Interviewer: The target is tRNA wybutosine-synthesizing protein 3 homolog, from Cicadellidae.

Target sequence: MVLKFEPFILHVQCQDVHAAKEMQNCALAAGFRNSGSVFGRGGNITFAVRGTHGLEVPLSDEAGLLVTEDYIRYIVDKANSKMCENMRKIEKFSRAVHNLKRNEIHQRLKH

Starting minibinder: MYRFRAIFRITLESDDPDELAEVAPLVESLLRENPAARRLSPVERAADPDGPRVYRIEFVVEL

Modelled complex:
Amino acid sequence: MVLKFEPFILHVQCQDVHAAKEMQNCALAAGFRNSGSVFGRGGNITFAVRGTHGLEVPLSDEAGLLVTEDYIRYIVDKANSKMCENMRKIEKFSRAVHNLKRNEIHQRLKH
Amino acid sequence: MYRFRAIFRITLESDDPDELAEVAPLVESLLRENPAARRLSPVERAADPDGPRVYRIEFVVEL
């Protein structure tokens, strides 16, 4: 058995390169270091932020569990801490974006 | 006003579905304790028919 924790992903659809550059500056100011833009069809630009490094932890082999329930708790608590750290950065990013002069920046992420 | 949505994925993968069923409730319970999570959605994935038989549960955590 393997437990995997993947970094979060934030997507922002931008109307032009200027808007995407502003989003990148806001992300850097919030402490995000892994971001970039993808240029799509029709001139659409997606600014994306990927969070910190993920985790991949083996929990068992053919003989059974290699770890205790307390160790699984410790790993999941680490994942929860990373989520909380990223939430603080997202809040800082949101404040930086709200301080900009209004541009046609649209949140693209949908469930 | 801008709304941003961040998603985390935690995945358990095993070739033993009984082992997965034993561990998955513990992991789900611990993830639900996260005060930053707005929604937790467990998603079971079928084994890959072209690869090794692997059972997967994916927890999608929205912030």
């Amino acid at each position: 058995m393997v437990l995997k924790f993947e970094p979060f992903i934030l997507h922002v659809q931008c109307q032009d390169v200027h808007a995407a550059k502003e989003m990148q500056n806001c992300a850097l100011a919030a402490g995000f270091r892994n971001s970039g833009s993808v240029f799509g069809r029709g001139g659409n630009i997606t600014f994306a932020v990927r969070g910190t490094h993920g985790l991949e932890v083996p929990l068992s082999d053919e003989a059974g569990l290699l770890v205790t329930e307390d160790y699984i708790r410790y790993i999941v608590d680490k994942a929860n801490s990373k989520m909380c750290e990223n939430m603080r950065k997202i809040e800082k990013f949101s404040r930086a974006v709200h301080n900009l002069k209004r541009n046609e920046i649209h949140q693209r992420l949908k469930h | 006003m801008y709304r941003f949505r961040a998603i985390f994925r935690i995945t358990l993968e095993s070739d033993d579905p009984d082992e997965l069923a034993e561990v998955a409730p513990l992991v789900e319970s611990l993830l639900r304790e996260n005060p930053a999570a707005r929604r937790l959605s467990p998603v079971e994935r079928a084994a890959d028919p072209d690869g090794p038989r692997v059972y997967r549960i994916e927890f999608v955590v929205e912030l």

Designer: All structures and binding changes here are computed, not measured.

Interviewer: How would binding shift if the binder took on Phe8Gln?

Designer: It is predicted to strengthen. On the binder's first strand, glutamine keeps phenylalanine's packing against target Phe5, Phe8 and Met83, though not Asn86. Its amide adds a hydrogen bond to the target's Glu6 backbone, which may explain the gain. This becomes the parent sequence.

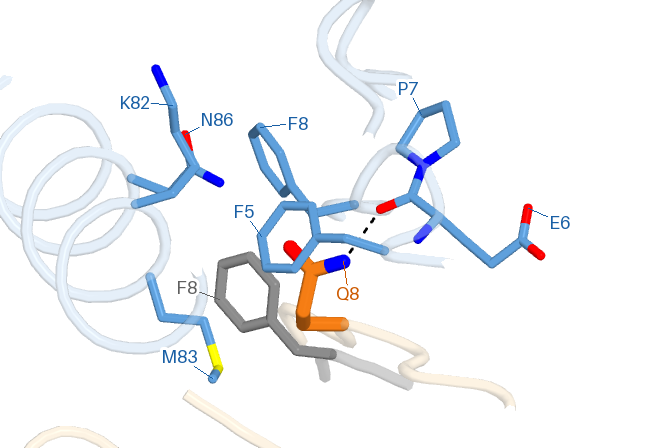
Phe8Gln, with the old side chain gray, the new one orange, and target residues including Phe5, Glu6 and Met83 blue. Only one of the repeated predictions is pictured each time, with dashes for its possible hydrogen bonds; the description keeps to bonds found in a majority of the models.

Interviewer: Does Met1Ser+Pro49Arg favour binding or disfavour it?

Designer: The prediction favours it. Neither loop position had a steady target contact. Now binder Ser1 grazes target Lys101, binder Arg49 has no steady partner, and binder Pro35 meets target Cys84. These contacts hardly explain the gain, but both mutations carry forward.

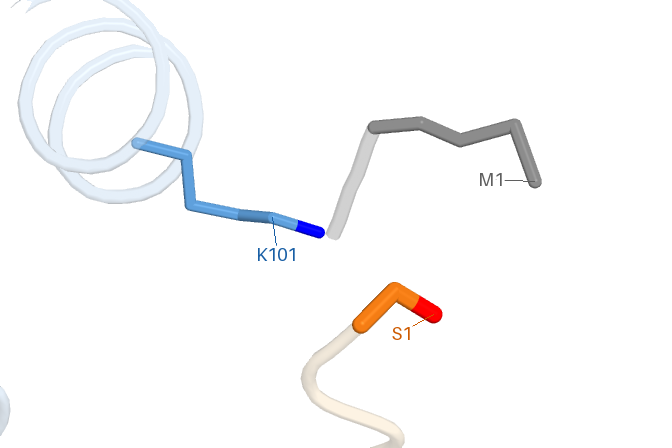
Met1Ser near target Lys101, with the old binder overlaid on the new pose.

Interviewer: Is it true that Leu12Tyr would leave binding unaffected?

Designer: No, predicted binding drops sharply. The first-strand leucine rests against target Leu3. Tyrosine may be too bulky there, but this variant cannot be placed reliably, so its contacts are unknown.

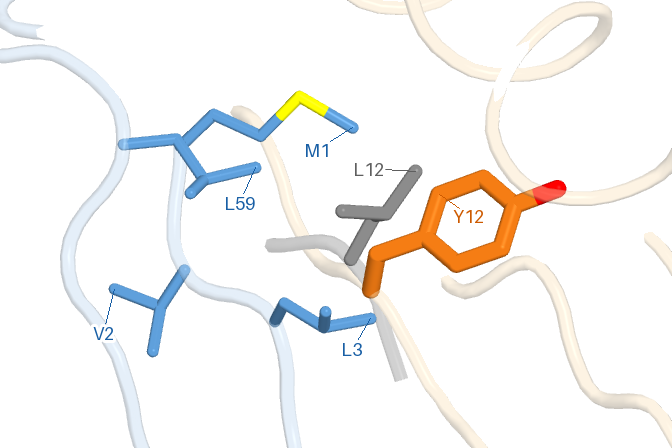
Leu12Tyr beside target Met1, Leu3 and Leu59.

Interviewer: Does Ile10Tyr+Val23Met leave affinity intact?

Designer: No, modelled affinity drops. On the strand, tyrosine trades target Leu3 for Ala79 and a hydrogen bond to Asn80. On the helix, methionine keeps target Met1 and adds Ile72, which binder Leu26 loses. Either mutation could be responsible.

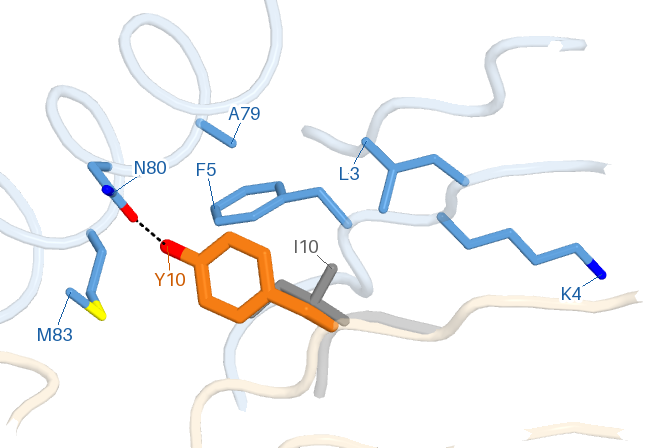
Ile10Tyr among target Leu3, Phe5, Ala79 and Asn80.

Interviewer: How would binding shift with Phe4Val+Val27Met?

Designer: It is expected to weaken. Binder Phe4, on the first strand, contacts target Leu10, Val12, Ile90, Phe93 and Ser94; valine reaches only Val12. Binder Met27, on the helix, settles against target Leu3, which valine only brushed. Losing the ring's broad packing is a plausible cause, though not isolated.

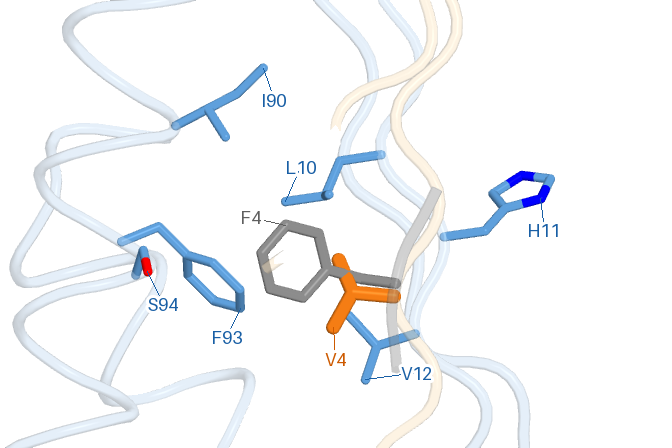
Phe4Val among target Leu10, Val12, Ile90 and Phe93.

Interviewer: Does Leu12Phe+Val23Ile favour binding or disfavour it?

Designer: It strongly disfavours predicted binding. Phenylalanine keeps target Leu3 and adds Leu59, while isoleucine stays on target Met1. However, binder Ile10 loses target Leu3, and binder Leu26 loses target Ile72. As with tyrosine, a ring at binder position 12 may disturb neighbouring packing.

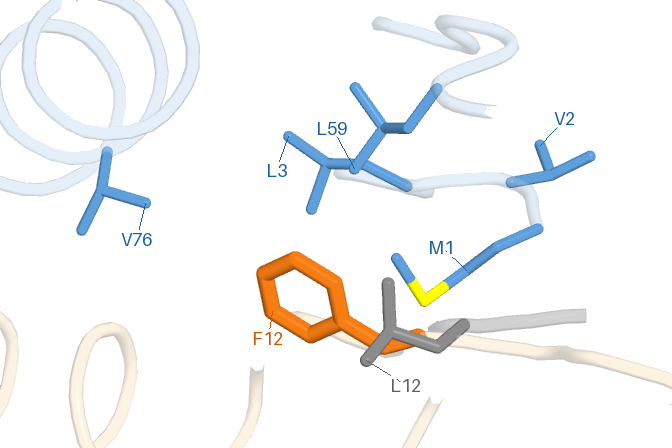
Leu12Phe beside target Leu3 and Leu59.

Interviewer: Would Glu13Thr+Val23Leu leave binding unaffected?

Designer: No, computed binding falls. Threonine preserves the strand's backbone hydrogen bond to target Val2 but loses the salt bridge to target Lys4. Leucine touches target Met1, as valine does. The cost could come from the lost charge or the larger helix residue.

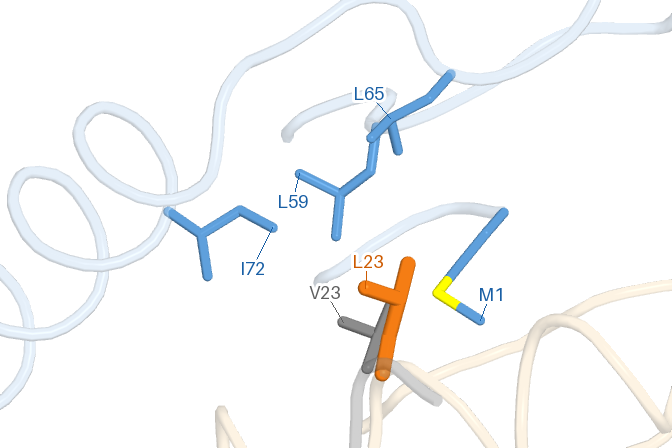
Val23Leu near target Met1, Leu65 and Ile72.

Interviewer: Does Leu31Asn leave affinity intact?

Designer: No, predicted affinity falls steeply. This helix leucine lies against target Val76, whereas asparagine only skims target Val76, Asn80 and Met83. A polar amide probably substitutes poorly in this hydrophobic contact.

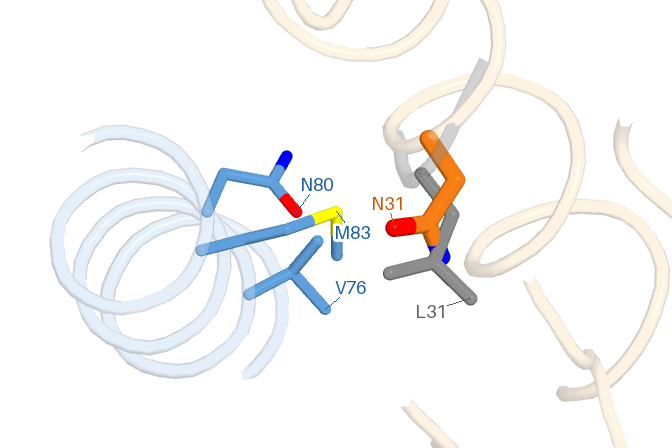
Leu31Asn facing target Val76, Asn80 and Met83.

Interviewer: How would binding shift with Leu31Ala instead?

Designer: It is predicted to weaken, though less severely. Alanine scarcely reaches target Val76 and Asn80. Together, the two variants suggest that removing leucine's packing hurts and adding polarity hurts further. The parent sequence keeps leucine.

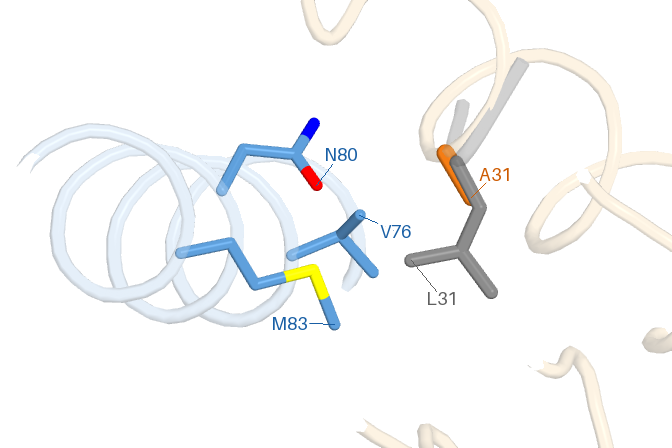
Leu31Ala facing target Val76, Asn80 and Met83.

Interviewer: Does Ile10Leu+Glu13Asp+Leu40Val favour binding or disfavour it?

Designer: It favours modelled binding. Binder Leu10 keeps target Leu3 and Phe5 but releases Met83. Aspartate retains the negative charge and the backbone bond to target Val2 without the salt bridge, so that bridge appears dispensable. Binder position 40, on the second strand, has no steady target contact before or after. Binder Gln8 also gains a hydrogen bond to target Asn86. No single mutation can take the credit, and all three join the parent sequence.

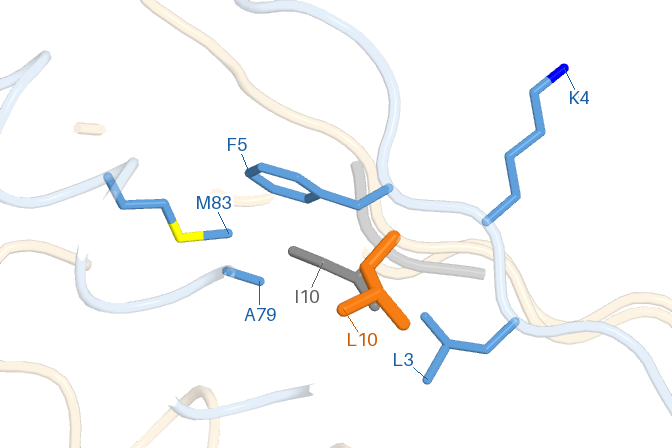
Ile10Leu among target Leu3, Phe5 and Met83.

Interviewer: Is it true that Leu10Phe+Leu63Ile would leave binding unaffected?

Designer: No, a large drop is predicted. Phenylalanine leaves target Leu3 and picks up Ala79 and Met83, while isoleucine at the binder's end adds target Met87. Both rings tried at binder position 10 lose target Leu3, suggesting an aliphatic chain fits better, though neither was tried alone.

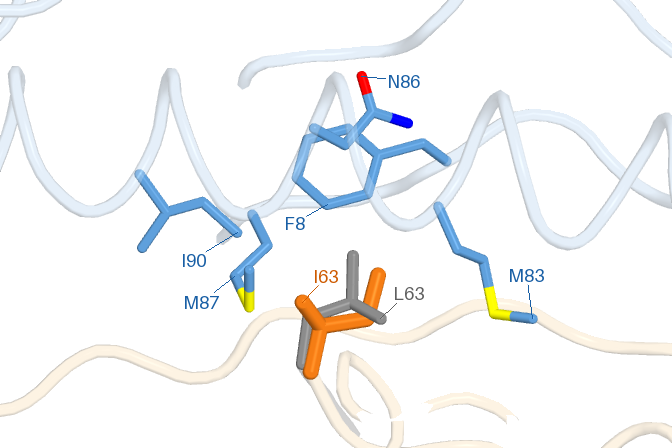
Leu63Ile near target Phe8, Met83, Met87 and Ile90.

Interviewer: Does Ile7Trp+Val23Trp leave affinity intact?

Designer: No, computed affinity drops. Binder Trp7 keeps the strand's backbone bond to target Ile9 and adds packing on Ile9 and His11. Binder Trp23 extends beyond target Met1 and Ile72 to Leu65 and Glu69. But binder Phe4 loses target Leu10, and binder Gln8 loses target Met83, so the added bulk may displace useful contacts.

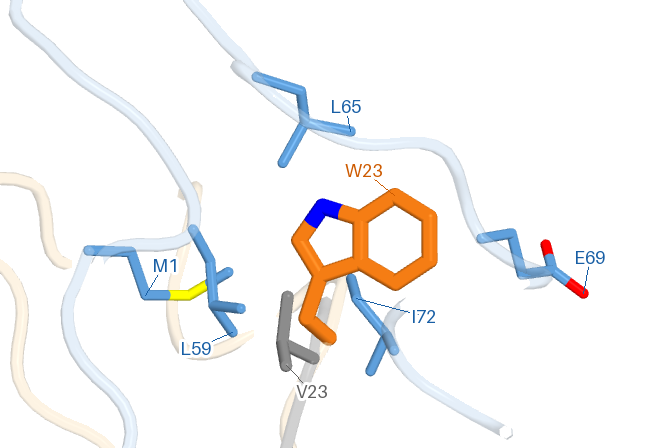
Val23Trp among target Met1, Leu65, Glu69 and Ile72.

Interviewer: How would binding respond to Asp13Leu+Asn34Ile?

Designer: It is expected to weaken greatly. Leucine keeps the backbone bond to target Val2 and leans on target Lys4, without a complementary charge. In the loop after the binder's helix, isoleucine touches target Asn80 and Met83 but forfeits asparagine's hydrogen bonds to Asn80. Losing either polar group may matter.

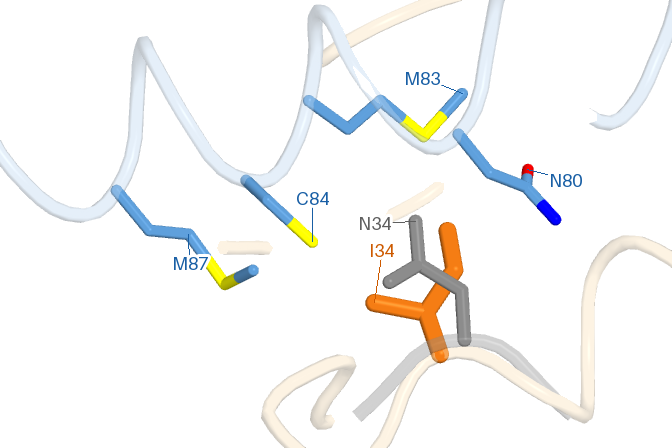
Asn34Ile beside target Asn80 and Met83.

Interviewer: Does Leu10Lys+Asp13Asn+Val27Glu favour binding or disfavour it?

Designer: The prediction strongly disfavours it, and offers no dependable arrangement of the complex. In the parent sequence, Leu10 contacts target Leu3 and Phe5, and binder Val27 contacts target Val76. Burying charges there is probably costly; asparagine's contribution is unclear.

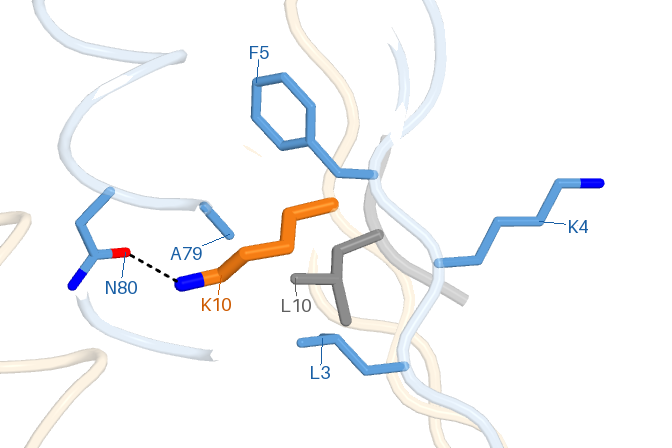
Leu10Lys near target Leu3, Phe5 and Ala79.

Interviewer: Would Ile7Met+Gln8Gly+Thr11Gln leave binding unaffected?

Designer: No, predicted binding declines. Methionine loses the backbone bond to target Ile9. Glycine gives up most of glutamine's packing and its hydrogen bonds to target Glu6 and Asn86. Binder Gln11 keeps the backbone bond to target Lys4 and adds packing there. Glycine's flexibility may loosen the strand pairing, though the effects cannot be separated.

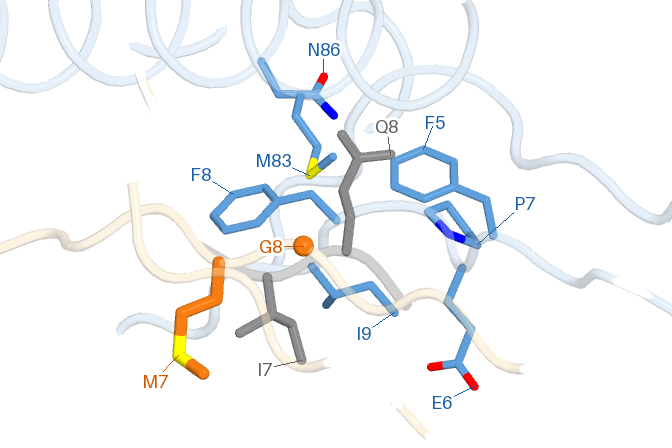
Gln8Gly and Ile7Met near target Glu6, Phe8, Ile9 and Asn86.

Interviewer: Does Thr11Phe+Leu31Phe leave affinity intact?

Designer: No, modelled affinity drops heavily. Binder Phe11 keeps its backbone bond and adds packing on target Lys4 and Glu6. Binder Phe31 contacts target Met83 instead of Val76. Every replacement of that leucine reduces contact with target Val76, which plausibly contributes here too.

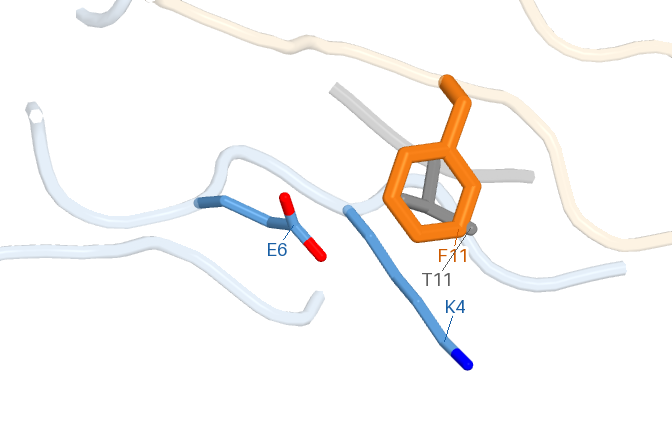
Thr11Phe beside target Lys4 and Glu6.

Interviewer: Which design comes out best?

Designer: The one carrying Met1Ser+Phe8Gln+Ile10Leu+Glu13Asp+Leu40Val+Pro49Arg. It is predicted to bind far better than the start, with a confidently modelled interface.

Final sequence: SYRFRAIQRLTLDSDDPDELAEVAPLVESLLRENPAARRVSPVERAADRDGPRVYRIEFVVEL

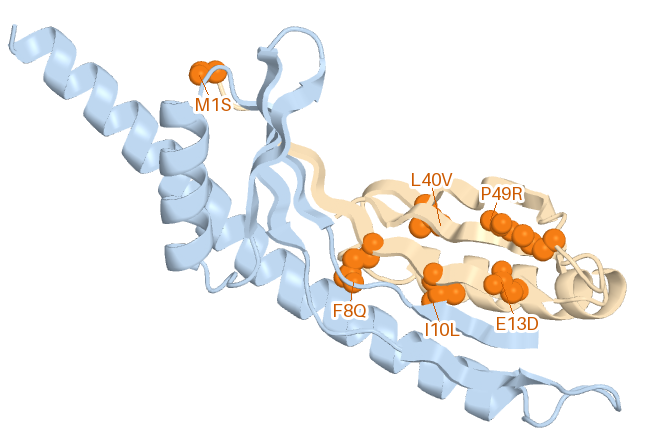
The final complex, with the target pale blue, the binder pale orange and the mutated side chains as orange spheres.

Interviewer: What does this target want from a binder?

Designer: The predictions favour a strand that pairs, backbone to backbone, with target Val2, Lys4, Glu6, Ile9 and His11. Along that binder strand, they favour a ring at position 4, a glutamine that both packs and hydrogen-bonds at 8, leucines at 10 and 12 against target Leu3, and perhaps an acidic residue at 13.

On the binder's helix and following loop, they favour compact valines at 23 and 27, Leu31 against target Val76, and Asn34 bonded to target Asn80.

They argue against rings at binder positions 10 and 12, extra bulk at 23, charges at 10 and 27, glycine at 8, and replacing Leu31. The evidence is clearest at 8, 12 and 31, where mutations were tried alone; the other preferences are inferred from combinations.